# Editing a nanobody against the plant receptor-like kinase At3g14840

The target comes from the probable leucine-rich repeat receptor-like serine/threonine-protein kinase At3g14840.

Target sequence: MTALTSLSIATNSFSGPIPKELGNLKELTMLAFGSNNFSGTLPPELGNLVKLKELYMDSCRFSGEIPSTFAKLTNMQLL

Starting nanobody: QVQLVESVGGLVQPGDSLRLSCAASGPTFGIYFMAWFRQVPGKEREFVSHINTGGRTNYADSVEGRFTISRDSAKRTVYLQMNTLAPEDTAAYYCAAFYSHRLSSGLSLLRWSWGQGTLVTVSS

Numbering is sequential along each chain and follows no antibody scheme. None of these binders has been made or tested, so all structures and outcomes are predictions.

The nanobody starts with all three binding loops (CDRs) on the target. In CDR1, Tyr32 and Phe33 rest against target Ile66. In CDR2, Asn52 and Arg56 make polar contacts with target Glu65. CDR3 covers a largely hydrophobic surface that includes target Leu55 and Tyr56 in a strand, Phe70 and Ala71 in a helix, and Met57 and Met76 in loops.

Each trial edits the baseline, the best design so far, and is compared with it.

## CDR1, CDR2 and the CDR3 contacts on target Tyr56

Trial 1. What happens on changing binder asparagine 58 to serine, in CDR2?

Result: Predicted affinity falls. Asn58 only grazes target Ser68, yet the serine variant has no reliable binding pose. So faint a contact does not explain the loss.

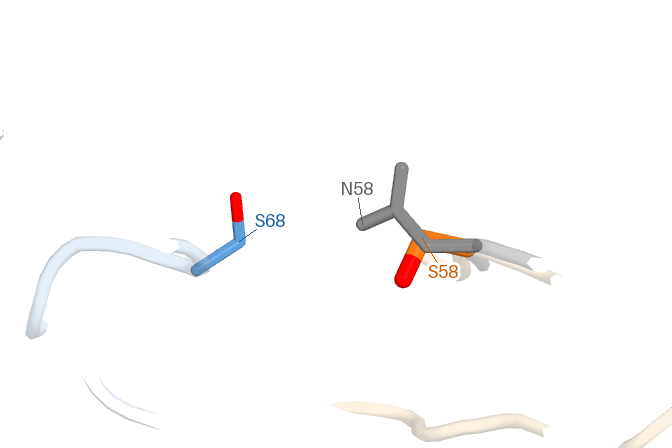
Asparagine 58 to serine near target Ser68, with the old side chain gray, the new one orange and the target blue. Only one of the repeated predictions is pictured each time, with dashes for its possible hydrogen bonds; only those that persist from model to model count as bonds in the text.

Trial 2. What follows from phenylalanine 33 to asparagine, histidine 50 to glutamine and phenylalanine 98 to tryptophan, one edit in each CDR?

Result: The calculation disfavors the set. In the baseline, Phe33 touches target Ile66, Ser68 and Phe70, His50 meets target Ser68, and Phe98 lies against target Phe70 and Met76. The variant cannot be placed confidently. Removing one ring and enlarging another may spoil the fit around target Phe70.

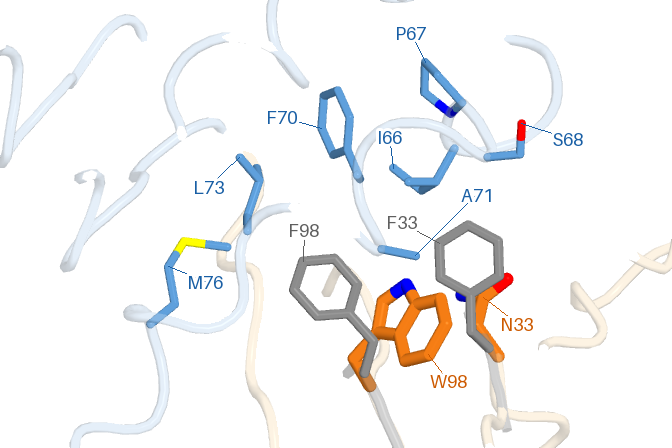
Phenylalanine 98 to tryptophan and phenylalanine 33 to asparagine, overlaid on the baseline pose near target Ile66, Phe70 and Met76.

Trial 3. How does phenylalanine 33 to asparagine fare alongside arginine 56 to lysine?

Result: The pair is predicted to impair binding. Asparagine offers little to replace the ring's packing on target Ile66 and Phe70. Lysine keeps the charge behind Arg56's salt bridge to target Glu65, but has a shorter reach. No dependable pose emerges, and either edit could be responsible.

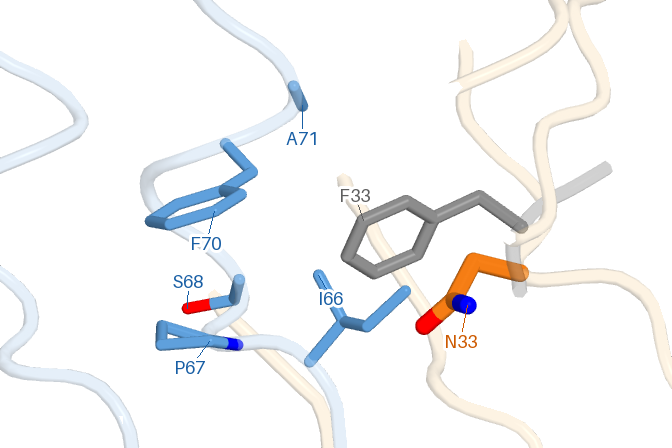
Phenylalanine 33 to asparagine beside target Ile66, Ser68 and Phe70.

Trial 4. What about glycine 54 to asparagine in CDR2, with leucine 109 to proline in CDR3?

Result: Predicted affinity is about the same, and the baseline stays. Binder position 54 still skims target Glu65, and proline takes over leucine's contact with target Tyr56. Elsewhere, contacts form with target Asp58 and Met76, while binder Trp114 leaves target Gln77.

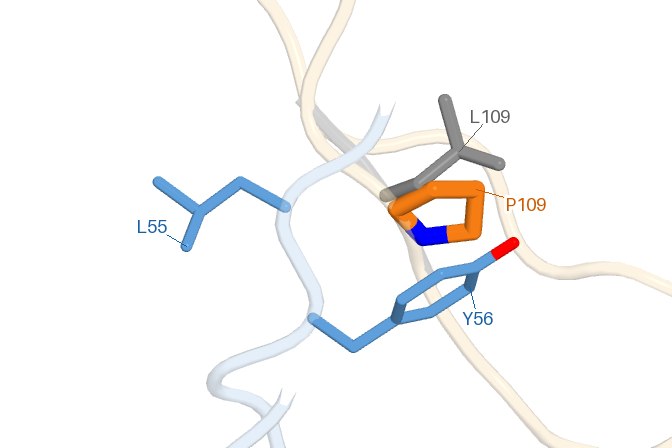
Leucine 109 to proline beside target Leu55 and Tyr56.

Trial 5. What is the effect of tyrosine 32 to phenylalanine with leucine 107 to glutamine?

Result: The calculation has no clear preference, so neither edit is kept. Phe32 still rests on target Ile66, suggesting that this contact does not need tyrosine's hydroxyl. In CDR3, Gln107 is polar but apparently long enough to lie against target Tyr56 as leucine does.

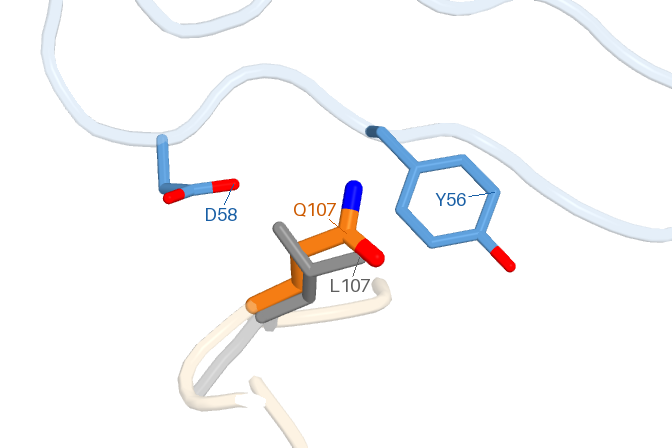
Leucine 107 to glutamine near target Tyr56 and Asp58.

Trial 6. How does the model treat phenylalanine 33 to leucine plus arginine 111 to proline?

Result: This is a predicted loss, with an uncertain pose. Leucine stays hydrophobic but lacks the broad ring that spans target Ile66 and Phe70. Arg111 hardly reaches target Met76, though proline there could distort the CDR3 backbone. The two effects cannot be separated.

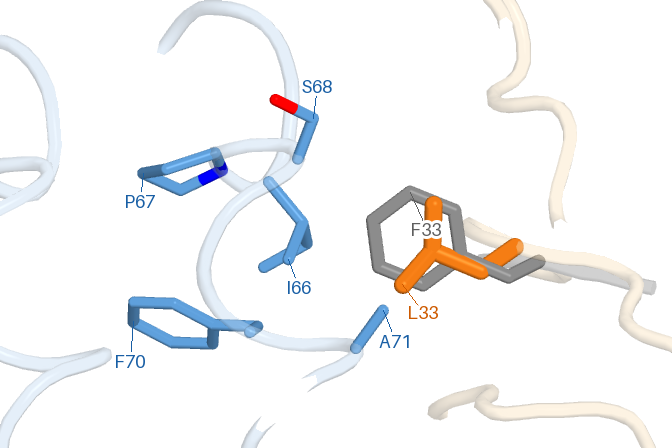
Phenylalanine 33 to leucine near target Ile66, Ser68 and Phe70.

## The hydrophobic surface around target Ile66 and Phe70

Trial 7. What does leucine 110 to arginine do on its own?

Result: The design is less likely to bind, by the model. Leu110 in CDR3 nestles among target Leu55, Met57 and Phe70, and makes a backbone-to-backbone hydrogen bond with Leu55. Arginine yields no trustworthy pose, plausibly because burying a charge among these nonpolar side chains is costly.

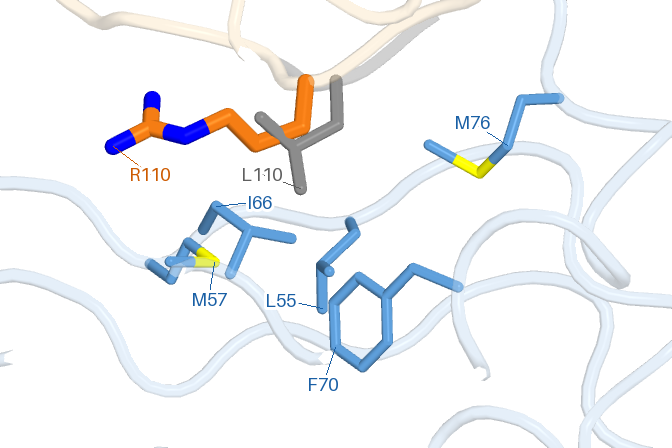
Leucine 110 to arginine among target Leu55, Met57 and Phe70.

Trial 8. What comes of asparagine 52 to histidine with tryptophan 112 to leucine?

Result: Predicted affinity falls. Baseline Asn52 hydrogen-bonds to target Glu65. Trp112 in CDR3 covers target Ala71, Thr74 and Gln77 and hydrogen-bonds to the backbone of Leu73. Leucine's side chain has neither that breadth nor a donor, which may matter, but the pose is unresolved and histidine could contribute too.

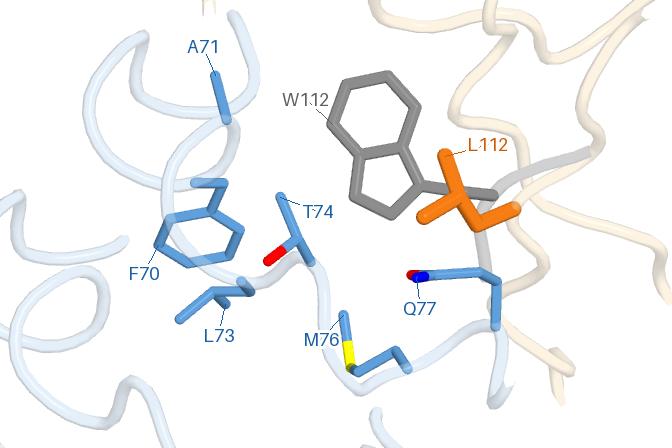
Tryptophan 112 to leucine, overlaid on the baseline pose near target Ala71, Leu73, Thr74 and Gln77.

Trial 9. What happens with tyrosine 32 to glutamate and glycine 54 to glutamate?

Result: The pair is disfavored by the calculation, which finds no firm pose. One acid replaces the ring on hydrophobic target Ile66, and the other replaces a glycine close to acidic target Glu65. Lost packing and charge repulsion are both possible causes.

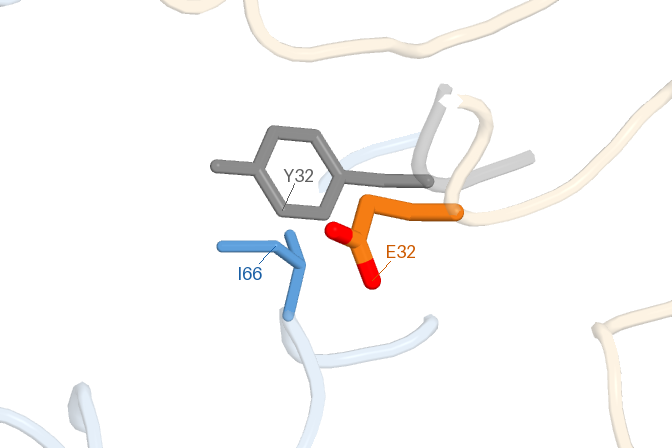
Tyrosine 32 to glutamate beside target Ile66.

Trial 10. How do tyrosine 32 to arginine, leucine 110 to valine and tryptophan 112 to tyrosine fare together?

Result: They are predicted to impair binding. Arginine brings charge to the contact with target Ile66, while the other edits shrink the side chains facing target Met57 and Ala71, respectively. Poorer hydrophobic coverage is a reasonable guess, although there is no reliable pose to inspect.

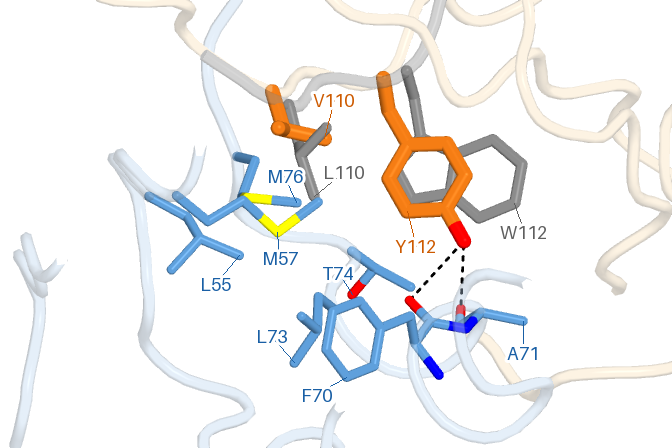
Tryptophan 112 to tyrosine and leucine 110 to valine near target Leu55, Met57, Phe70 and Ala71.

Trial 11. What about glycine 54 to glutamate, leucine 107 to lysine and leucine 110 to asparagine?

Result: The outcome is a predicted loss, and the binder's placement is uncertain. The leucines lying on target Leu55, Tyr56 and Met57 give way to polar residues, and an acid again replaces the glycine near target Glu65. The position 110 edit is a suspect, given trial 7, but is not isolated.

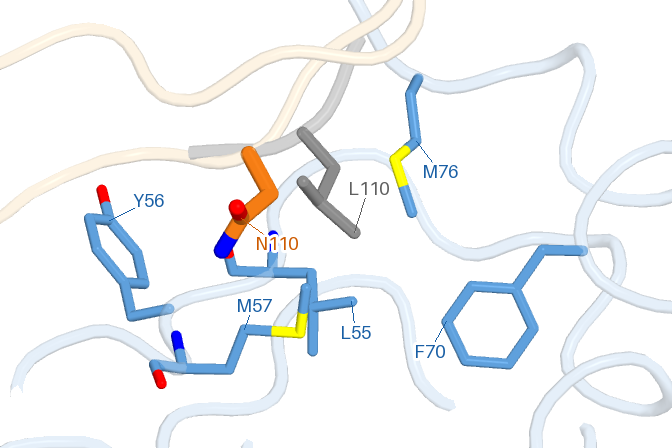
Leucine 110 to asparagine near target Leu55, Met57 and Phe70.

Trial 12. What does tyrosine 32 to methionine do alone?

Result: By the model, binding becomes less likely. The flexible methionine replaces a ring on target Ile66 and gives no convincing pose. Since phenylalanine is tolerated in trial 5, a flat aromatic shape may matter here beyond hydrophobicity. The starting design remains the baseline.

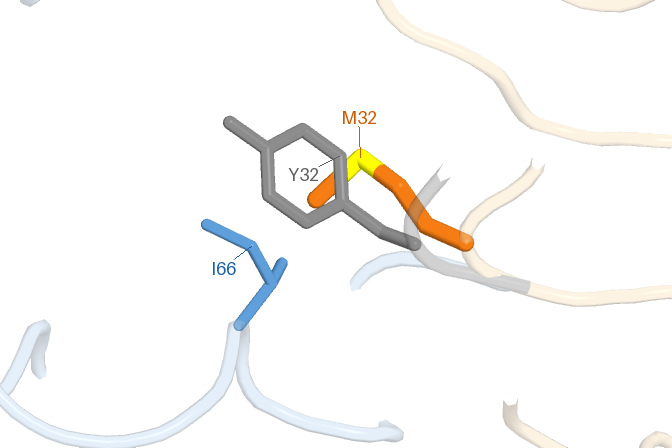
Tyrosine 32 to methionine beside target Ile66.

## CDR3 along target Tyr56, Asp58 and Leu78

Trial 13. What follows from arginine 111 to threonine?

Result: Predicted affinity rises, and Thr111 enters the baseline. Where arginine only brushes target Met76, threonine packs against target Leu78 and hydrogen-bonds to the backbone of Gln77 and Leu78. A short polar residue seems to suit this stretch of backbone, outweighing binder Trp114's lost contact with target Gln77.

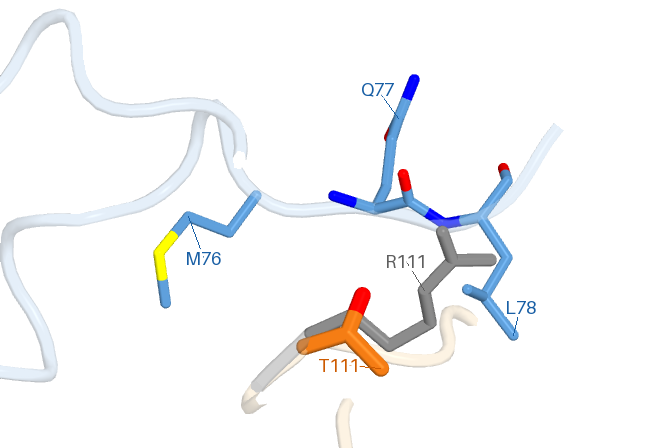
Arginine 111 to threonine beside target Met76, Gln77 and Leu78.

Trial 14. What is the effect of phenylalanine 98 to tyrosine, tyrosine 99 to serine and leucine 109 to lysine?

Result: The predicted loss is large, and the edits are dropped. Baseline Phe98 sits against target Ile66, Phe70 and Met76, Tyr99 grazes target Leu78, and Leu109 leans on target Tyr56. The variant has no settled pose. Burying a new hydroxyl at position 98 could be costly, but any of the edits may contribute.

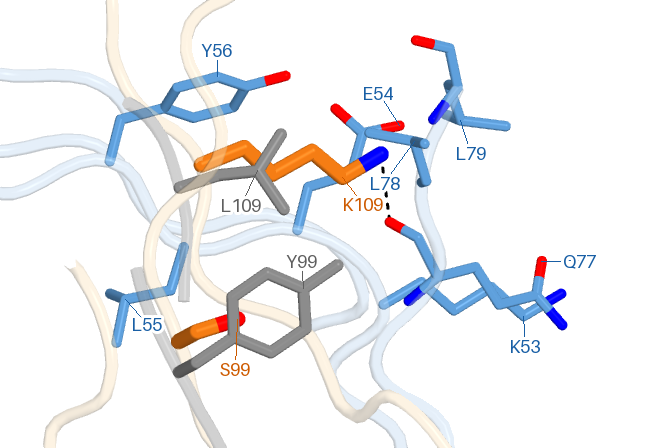
Leucine 109 to lysine and tyrosine 99 to serine near target Glu54, Tyr56 and Leu78.

Trial 15. How does serine 108 to alanine fare with leucine 110 to tryptophan?

Result: The predicted gain is large, and both edits join the baseline. Trp110 keeps the backbone bond to target Leu55 and the packing on Leu55 and Met57. It leaves target Phe70, reaches Ile66 and Asp58, and hydrogen-bonds to Asp58. Ala108 packs against that same aspartate, replacing serine's backbone hydrogen bond.

Elsewhere, binder Tyr32 gains contact with target Glu65 and a bond to the Ile66 backbone, and binder Ser100 bonds to target Asp58. Thr111 loses its bond to target Leu78, and Trp112 its contact with target Thr74. Tryptophan's broad ring and NH donor may suit a hydrophobic patch bordered by an acid, though its share of the gain is not isolated.

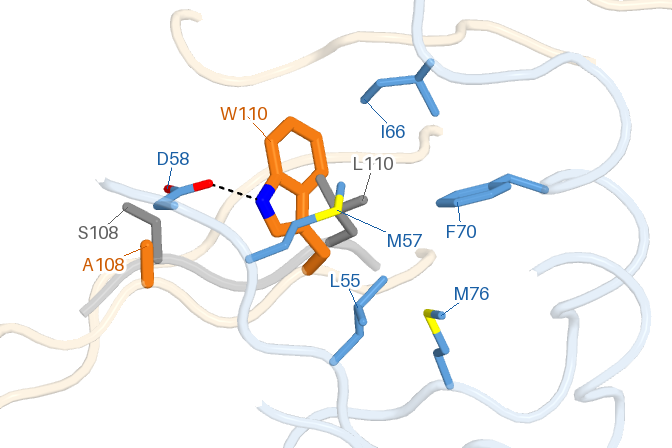
Leucine 110 to tryptophan and serine 108 to alanine near target Leu55, Met57, Asp58 and Ile66.

Trial 16. What comes of phenylalanine 33 to alanine in CDR1 with leucine 109 to glycine?

Result: Predicted affinity falls sharply, so the baseline holds. Phe33 now rests on target Ile66, and Leu109 on target Glu54 and Tyr56. Both edits strip away packing surface, and glycine may loosen CDR3, which could explain why no confident placement is found.

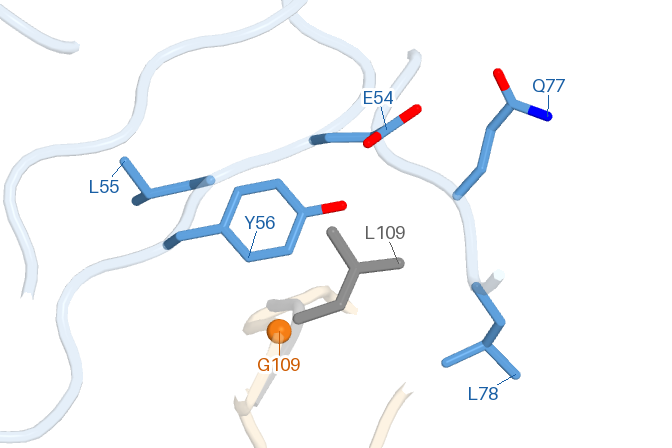
Leucine 109 to glycine near target Glu54, Leu55 and Tyr56.

Trial 17. What happens with tyrosine 99 to histidine, leucine 103 to proline and leucine 107 to methionine?

Result: The calculation favors the set, and all three are carried forward. Met107 maintains the packing on target Tyr56. His99 and Pro103 have no stable target contact, whereas their predecessors graze target Leu78 and Tyr56, respectively. Binder Trp112 gains a hydrogen bond to the target Phe70 backbone, but binder Gln1, Ser100 and Trp110 lose, respectively, packing on target Leu78, the bond to Asp58 and packing on Leu55. These mixed changes do not clearly explain the gain.

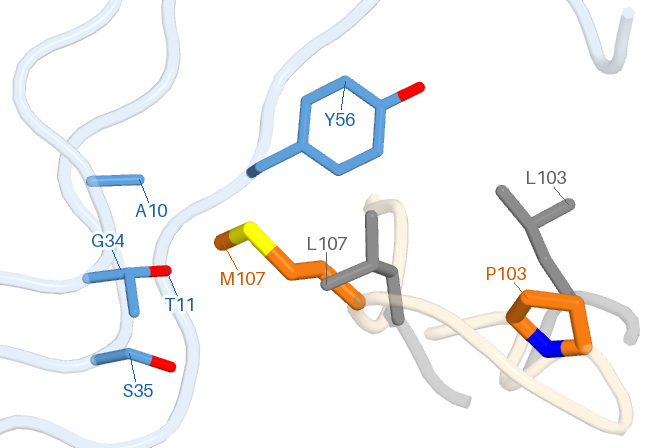
Leucine 107 to methionine and leucine 103 to proline near target Ala10, Ser35 and Tyr56.

Trial 18. What does methionine 107 to glycine do?

Result: It is predicted to impair binding and is not kept. Methionine lies against target Tyr56, which glycine scarcely reaches. Leucine and glutamine also make that contact, so having enough side chain to meet the ring appears to matter.

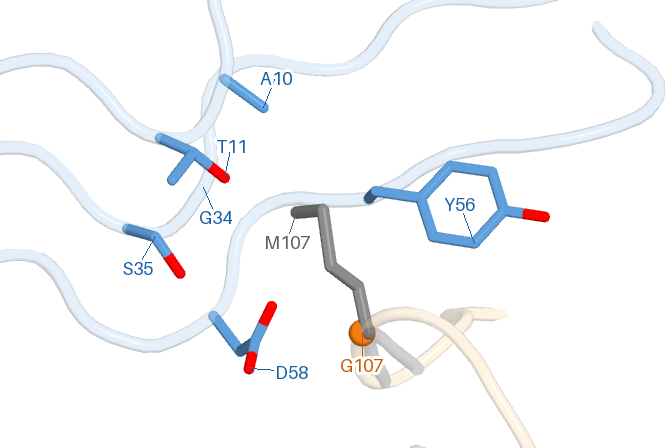
Methionine 107 to glycine near target Ala10, Tyr56 and Asp58.

## The whole interface

The best design overall comes from trial 17: QVQLVESVGGLVQPGDSLRLSCAASGPTFGIYFMAWFRQVPGKEREFVSHINTGGRTNYADSVEGRFTISRDSAKRTVYLQMNTLAPEDTAAYYCAAFHSHRPSSGMALWTWSWGQGTLVTVSS

It carries His99, Pro103, Met107, Ala108, Trp110 and Thr111, all in CDR3. The calculation favors it strongly over the start and models its interface confidently.

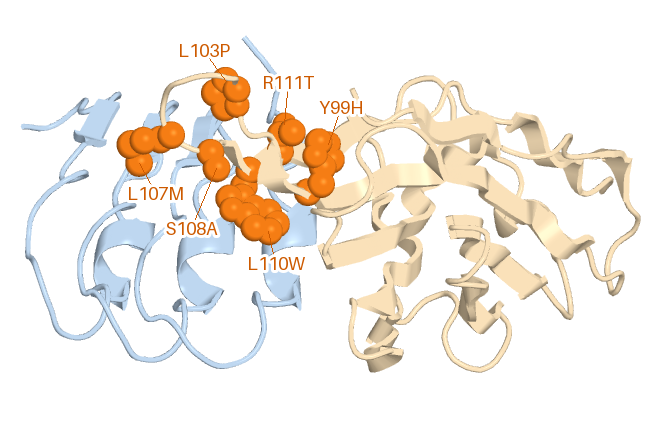
The final complex, with the target pale blue, the binder pale orange and side chains that differ from the start as orange spheres.

The predictions favor a largely aromatic binder surface: Tyr32 and Phe33 on target Ile66, Phe98 across target Ile66, Phe70 and Met76, and Trp112 at target Ala71. At binder position 110 they favor tryptophan, introduced with Ala108, pairing with the target Leu55 backbone and hydrogen-bonding to Asp58. Positions 107 and 109 appear to need side chains that reach target Tyr56, and threonine suits position 111 beside target Leu78. The target's acids have polar partners, with binder Asn52 and Arg56 at Glu65 and binder Arg102 at Asp58.

Single edits argue against serine at binder position 58, methionine at 32, glycine at 107 and arginine at 110. Combined edits suggest, less directly, avoiding smaller side chains at 33 and 112, charge at 32, and an acid at 54 near target Glu65.